User: The target is a bacterial nitroreductase family deazaflavin-dependent oxidoreductase.

Target sequence: MTSSGYDCSRRPINSASSSRRTKINSSSKRSSEQYLYLISRGRRSGLPREIEIWFTEREGRFFVIAEYSTSKWVENIRSNPAVQVRVAGAQFAASARILSPETEPLLVIAVQNLSKEKYGWGDGLVVELLPSTRSEGP

Starting minibinder: PSQEEMEALYRMMLGIRRYMRANPNLSSEEFKALNRMYMAIRRMLRRLLRAYAAAGGEEVDFDDLQ

Folding the sequences together gives this model.
């Protein structure tokens, strides 16, 4: 689990005001975002295919890891990297990019470690999902 | 490879995922242990499915479960 933060943030100083008990709260939303839904297009059929998969976030991007590089969803994104992502109640278009440990070893390792910390597993082929509809423009 | 055994492994995978969804307050250690069990069962099922297909059985696609 959770990993995540756990500290009770507290005030070391005695304060006589009304802010007692404030917060320890570190936002512990642990369970709320355990799965991402990746919709890719079938390589031969062209039909949408949705999978439910573990994910991590880092620096505003989403990542998923394939245990097997021969999985159909991996073959689908090699053929067509335009995907849809549904996570946390939002759905958006994204571009899927399979990362190479030769050209981006530190990013691959960082994402694998995030997944090990979050789920207890992180060994595999890392795929970055970069949102493509964040347009600000005209 | 027995079809009954493959179906039992599949039901175990679905059961583990359903249990984790019904119990959002699991500790991190419990959550990770269930996930490791899920992945171990998934690997066993994949091996059996590959053996089943190699022996002339129907191909079944469970690679999308993760």
């Amino acid at each position: 689990m959770t990993s995540s933060g756990y500290d009770c943030s507290r005030r070391p100083i005695n304060s006589a005001s009304s802010s007692r008990r404030t917060k320890i709260n570190s936002s512990s939303k642990r369970s709320s975002e355990q799965y991402l839904y990746l919709i890719s297009r079938g390589r031969r059929s062209g039909l949408p295919r949705e999978i439910e998969i573990w994910f991590t976030e880092r620096e505003g991007r989403f990542f998923v890891i394939a245990e097997y590089s021969t999985s159909k969803w991996v073959e689908n994104i090699r053929s067509n990297p335009a995907v849809q992502v549904r996570v946390a109640g939002a759905q958006f278009a994204a571009s899927a990019r399979i990362l190479s440990p030769e050209t981006e070893p530190l990013l691959v390792i960082a994402v694998q470690n995030l997944s090990k910390e979050k789920y207890g597993w992180g060994d595999g082929l890392v795929v970055e999902l970069l949102p493509s509809t964040r347009s600000e423009g005209p | 490879p027995s079809q009954e055994e493959m179906e039992a492994l599949y039901r175990m995978m679905l059961g583990i995922r359903r249990y984790m969804r019904a119990n959002p307050n699991l500790s991190s250690e419990e959550f990770k242990a269930l996930n490791r069990m899920y992945m171990a069962i998934r690997r066993m099922l994949r091996r059996l499915l590959r053996a089943y297909a190699a022996a002339g059985g129907e191909e079944v696609d469970f690679d999308d479960l993760q």

Reply: All structures and binding effects here are computed predictions, not measurements.

User: What does Pro24Asp + Arg46Asn + Asp64Phe do to the starting binder, our reference?

Reply: This candidate ranks lower. The binder's loop residue Asp64 forms a salt bridge with the target's Arg49, while uncharged Phe64 finds no lasting partner. Asn46 still lies against the target's Tyr68, and position 24 makes no stable contact either way. The binder also shifts, so the lost bridge is only one possible cause.

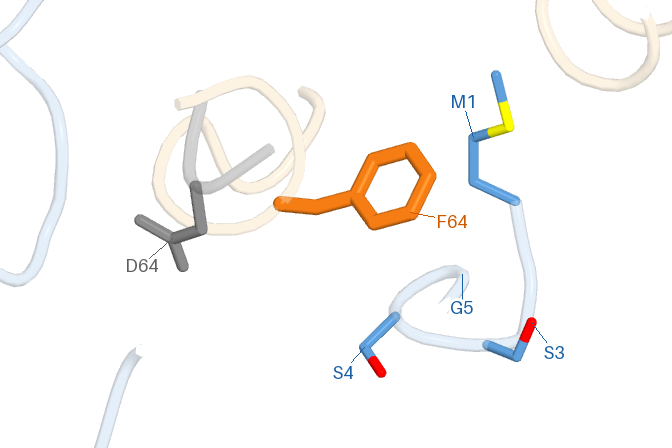
Asp64Phe near the target's Met1, Ser3 and Ser4, with the old binder overlaid on the new pose (old side chain gray, new orange, target blue). Each close-up shows one of several predicted models, with close polar atoms joined by dashes; the discussion ignores those that don't recur across predictions.

User: And Pro24Met + Phe31Arg?

Reply: Predicted binding is about unchanged, so the reference stays. Phe31, on the binder's second helix, rests against the target's Gln34 and Tyr119, whereas Arg31 only grazes Ser3 and Gln34. Met24 adds no contact. The binder's Arg21 settles against the target's Tyr35, perhaps compensating.

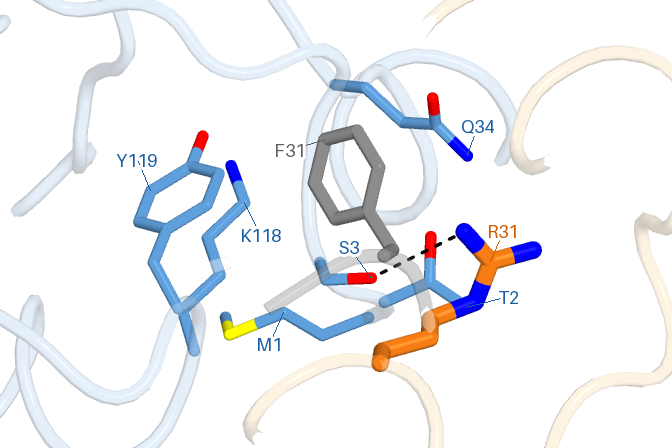
Phe31Arg with the target's Ser3, Gln34 and Tyr119.

User: How does Asn35Ala + Gln66Trp fare?

Reply: It ranks far lower. Alanine still touches the target's Trp54 but cannot replace Asn35's hydrogen bond to the Tyr119 backbone. At the binder's tail, Gln66 bonds to the target's Ile65 backbone, while bulky tryptophan only brushes the surface. Both sites may need a polar amide.

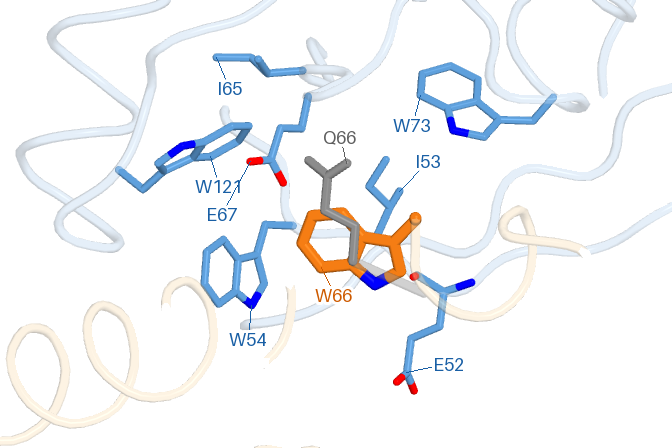
Gln66Trp among the target's Trp54, Ile65 and Glu67.

User: What about Arg21Met + Lys32Tyr + Asp64Leu?

Reply: The edits are predicted to impair binding severely, and no reliable pose emerges. All remove charged side chains. In the reference, Arg21 pairs with the target's Glu52, Asp64 pairs with Arg49, and Lys32 bonds to the Glu117 backbone. Their separate effects are unknown.

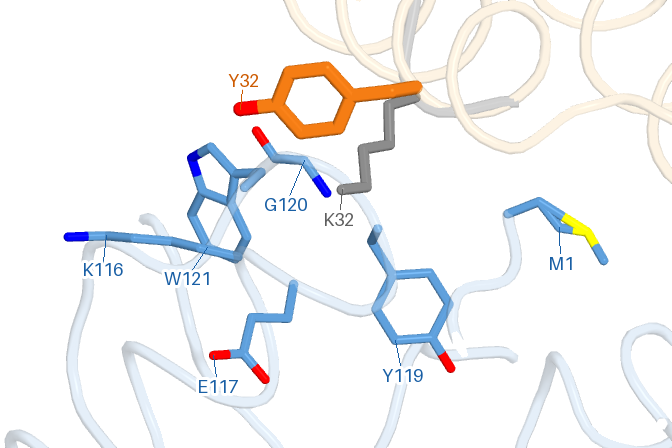
Lys32Tyr overlaid on the earlier pose, near the target's Glu117, Tyr119 and Gly120.

User: Suppose the edits are Arg21Met + Leu26Lys + Arg42Pro.

Reply: That ranks far lower, with no dependable placement. Loop residue Leu26 has no stable contact to lose, but the arginines pair with the target's Glu52 and Glu67. Their replacements cannot, and proline, lacking a backbone NH, may also disrupt the second helix.

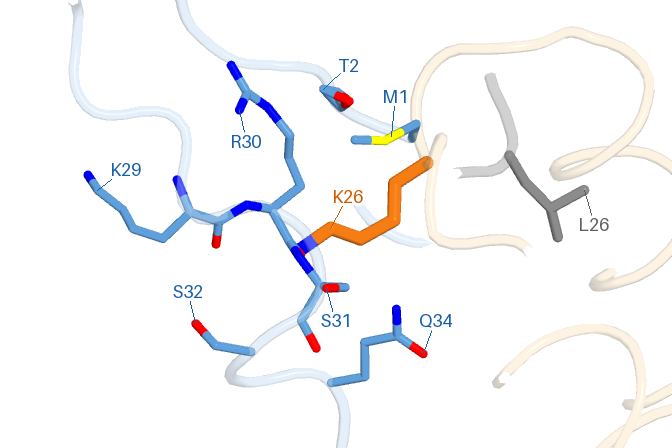
Leu26Lys overlaid on the earlier pose, near the target's Lys29, Arg30 and Ser31.

User: What happens with Arg21Lys + Pro24Glu + Asp61Leu?

Reply: Predicted binding is greatly impaired, and the pose is uncertain. Lysine retains the charge at 21, and Pro24 is not a regular contact. The likelier culprit is Asp61Leu, which removes a loop carboxylate paired with the target's Arg49 and Lys72.

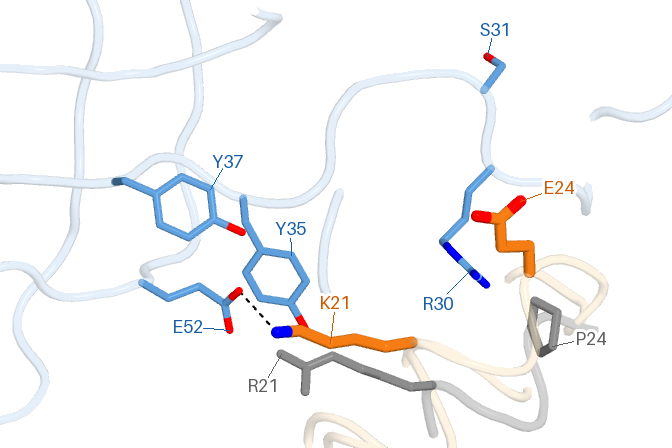
Arg21Lys + Pro24Glu with the target's Arg30, Tyr35 and Glu52.

User: How about Lys32Ile + Arg42Thr + Asp64Glu?

Reply: The candidate ranks lower. Ile32 still packs against the target's Tyr119 and Gly120 but has no amine to bond with the Glu117 backbone. Short, neutral Thr42 loses both Glu67 and Tyr68. Glu64, despite keeping its charge, leaves Arg49 and only skims Glu52.

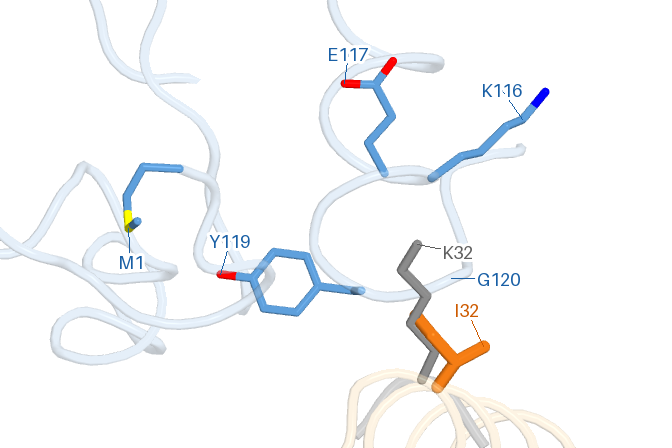
Lys32Ile beside the target's Glu117, Tyr119 and Gly120.

User: And Arg17Tyr + Lys32Tyr + Asp63Asn?

Reply: It falls far lower in rank, without a trustworthy pose. In the reference, Arg17 on the first helix packs against and hydrogen-bonds to the target's Tyr35 while pairing with Glu52. Tyrosine cannot supply that charge, nor Lys32's, which may explain the drop. The effect of changing Asp63, beside the target's Ser71, is unclear.

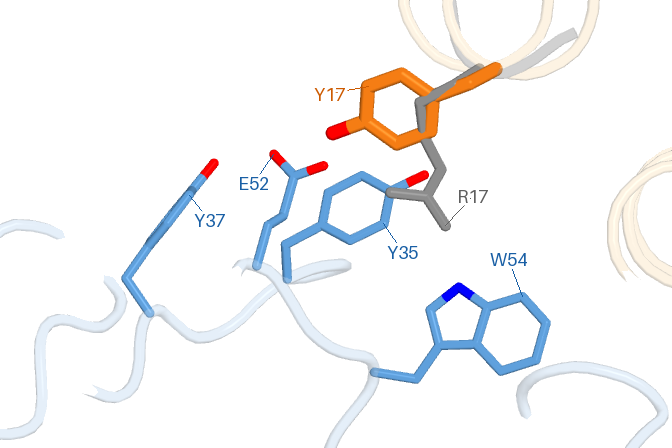
Arg17Tyr overlaid on the earlier pose, with the target's Tyr35, Tyr37 and Glu52.

User: What does Phe31Met + Tyr38Phe give?

Reply: This pair is predicted to improve binding and becomes the reference. The edited sites don't explain why: Met31 loses the target's Tyr119 and hardly reaches Gln34, and neither ring at 38 holds a contact. A shifted pose may help, as the binder's Arg21 meets Tyr35, Leu65 packs against Glu52, and Gln66 bonds backbone to backbone with Glu52. The gain comes despite losing Asp64's salt bridge.

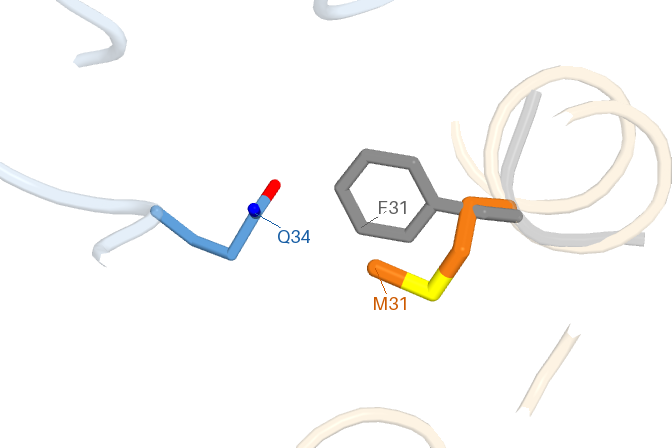
Phe31Met near the target's Gln34, with the old binder overlaid on the new pose.

User: From there, what about Tyr10Asp + Arg21Ser + Glu58Ser?

Reply: It ranks far lower. Positions 10 and 58 make no persistent contact before or after. Arg21, however, engages the target's Tyr35, Tyr37 and Glu52, and little Ser21 holds none of them. The binder's Arg17 also slips off Tyr35, suggesting that this patch needs a long, positive side chain at 21.

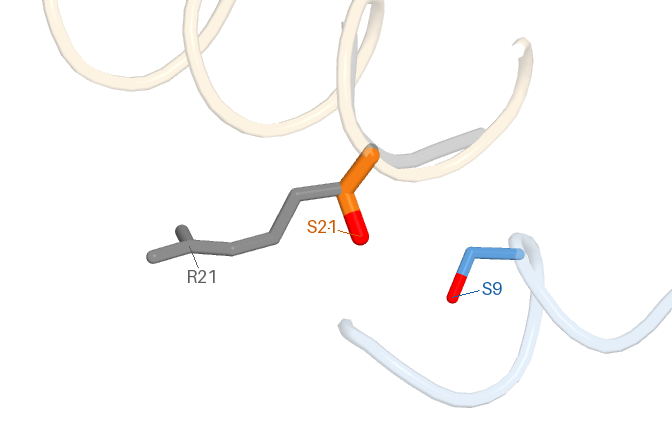
Arg21Ser near the target's Ser9, with the old binder overlaid on the new pose.

User: How does Arg21Lys + Met31Phe + Arg46His compare?

Reply: It ranks higher, and all three edits carry forward. Lys21 gives up the hydrogen bond to the target's Tyr37 but keeps Tyr35 and Glu52, so lysine alone probably doesn't explain its earlier poor showing. Restored Phe31 covers Gln34 and Tyr119 again. His46 takes over against Tyr68, which the binder's Arg42 rejoins. No edit can be credited individually.

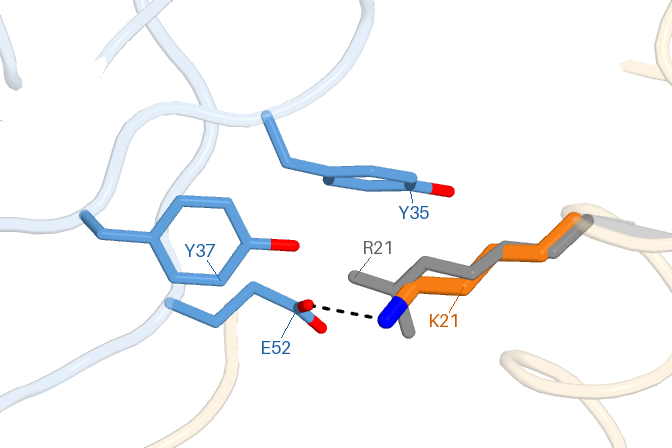
Arg21Lys with the target's Tyr35, Tyr37 and Glu52, the old binder overlaid on the new pose.

User: What comes of Ala22Ile + Lys32His + Asn35Asp?

Reply: A large impairment in binding is predicted, with no credible pose. Ala22 has no regular partner, but Lys32 and Asn35 bond to the target's backbone at Glu117 and Tyr119. Histidine is shorter than lysine, and aspartate lacks asparagine's hydrogen-bond donor, so both links may be compromised.

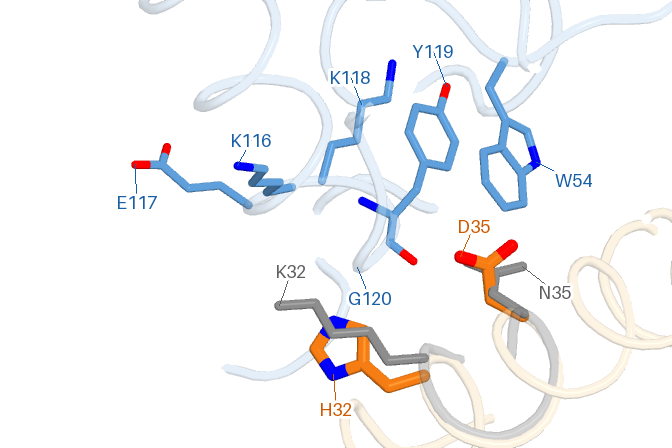
Lys32His + Asn35Asp overlaid on the earlier pose, with the target's Trp54, Glu117 and Tyr119.

User: And Arg17Tyr + Phe31Arg + His46Arg?

Reply: This one ranks far lower. Tyr17 hydrogen-bonds to the target's Glu52 but loses the salt bridge and Tyr35. Arg31 holds no contact, Arg46 keeps Tyr68, and the binder's tail loosens from Arg49 and Glu52. An earlier candidate tolerates arginine at both 31 and 46, making position 17 the main suspect.

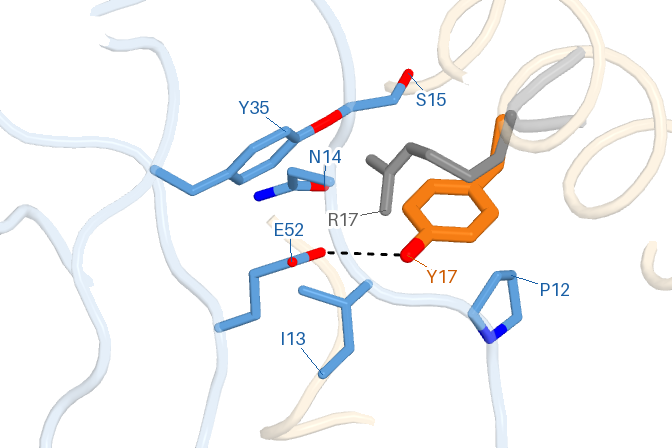
Arg17Tyr with the target's Tyr35 and Glu52, the old binder overlaid on the new pose.

User: What about Met20Gln + Val60Glu + Leu65Met?

Reply: Binding is predicted to improve, making this the reference. Met20, on the first helix, scarcely meets the target's Tyr35, whereas glutamine's amide hydrogen-bonds to it. Position 60 stays without a firm partner, and Met65 touches Glu52 more lightly than leucine does. The new bond is a plausible cause, though not isolated.

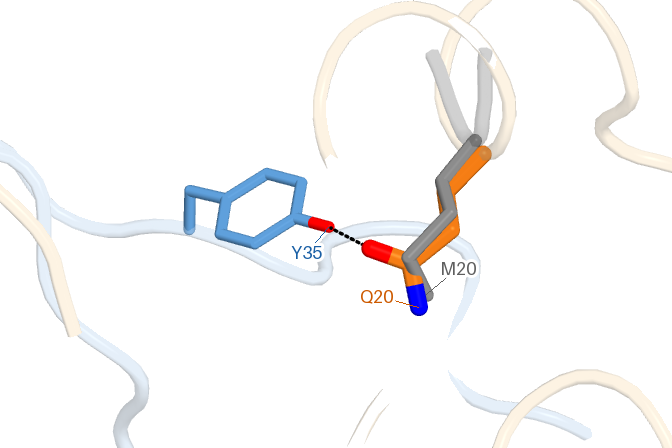
Met20Gln beside the target's Tyr35.

User: How does Arg17Gln + Asp63Glu do?

Reply: It ranks far lower. Gln17 retains the packing and hydrogen bond with the target's Tyr35 but not the Glu52 salt bridge, hinting that charge matters here. Longer Glu63 also loses Asp63's hydrogen bond to Ser71, and the binder's Gln20 switches from Tyr35 to Gln34.

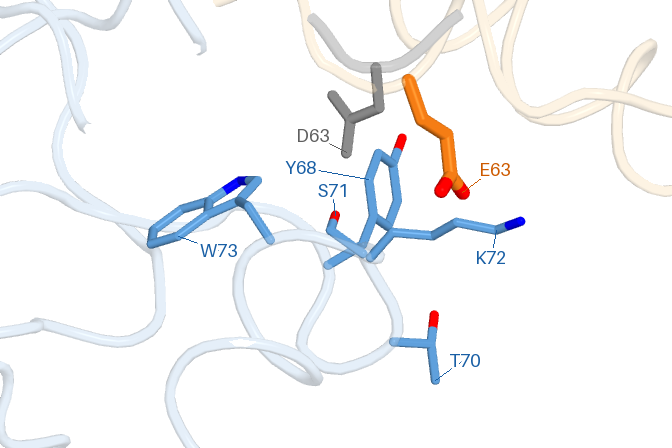
Asp63Glu near the target's Ser71 and Lys72.

User: What is predicted for Lys32Asn + Asn35Leu + Asp63Phe?

Reply: Binding is expected to be heavily impaired, and no convincing pose appears. Asn32 may be too short to reach the target's Glu117 backbone, while the nonpolar Leu35 and Phe63 side chains cannot reproduce the hydrogen bonds to Tyr119 and Ser71.

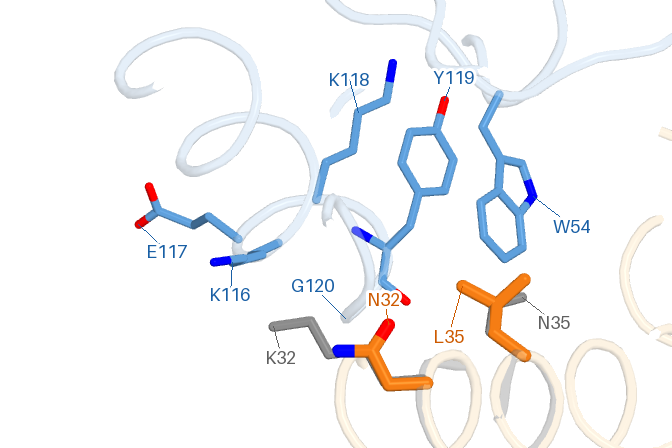
Lys32Asn + Asn35Leu overlaid on the earlier pose, with the target's Trp54, Glu117 and Tyr119.

User: And Phe31Val + Met65Trp?

Reply: The pair ranks lower, leaving the reference in place. Smaller Val31 loses the target's Tyr119 and only grazes Gln34, while Trp65, like methionine, just brushes Glu52. The binder's Gln20 and Gln66 lose hydrogen bonds to Tyr35 and Glu67, although Asp64 regains Arg49. Other edits at 31 shed Tyr119 without a drop, so that loss alone is a doubtful explanation.

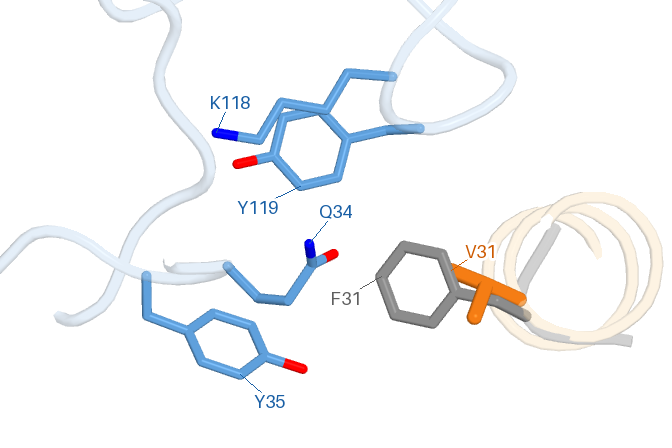
Phe31Val with the target's Gln34 and Tyr119.

User: Which design is best overall?

Reply: The reference, carrying Met20Gln + Arg21Lys + Tyr38Phe + Arg46His + Val60Glu + Leu65Met. It ranks far higher than the start, with a confidently predicted interface.

Final sequence: PSQEEMEALYRMMLGIRRYQKANPNLSSEEFKALNRMFMAIRRMLHRLLRAYAAAGGEEEDFDDMQ

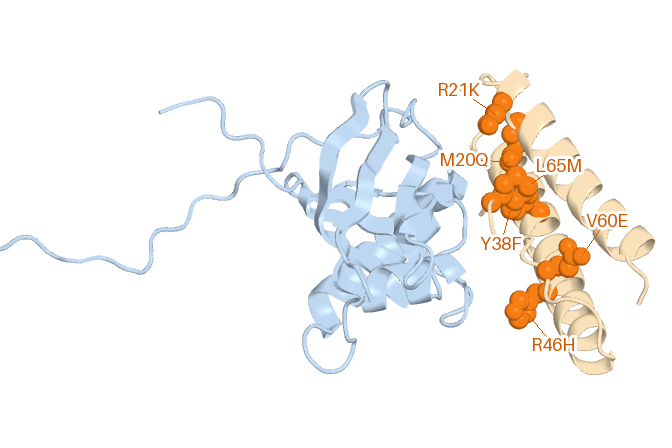
The final complex, with the target pale blue, the binder pale orange and side chains that differ from the start as orange spheres.

User: What does this target want from a binder?

Reply: On the first helix, the predictions favor long, positive side chains facing the target's Glu52 and Tyr35: arginine at 17 and lysine or arginine at 21. A hydrogen-bonding Gln20 sits well beside them.

On the second helix, they favor Lys32 and Asn35 bonding to the target's backbone at Glu117 and Tyr119, and Arg42 and Arg43 pairing with Glu67. Met39 packs against Trp54 and Trp121, though neither it nor Arg43 is varied. Phe31 and His46 add packing at more tolerant positions.

In the tail, they favor Asp61 opposite the target's Arg49, Asp63 bonding to Ser71, and Gln66 bonding to the backbone at Ile65 and Glu67. The binder's backbone at 64 and 66 also pairs with the target's around Glu52.

The predictions argue against neutralizing 17 or 21, replacing Lys32 or Asn35, putting proline in the second helix, or swapping the tail's polar contacts for large hydrophobic residues. Every candidate combines edits, so these single-position preferences remain inferences.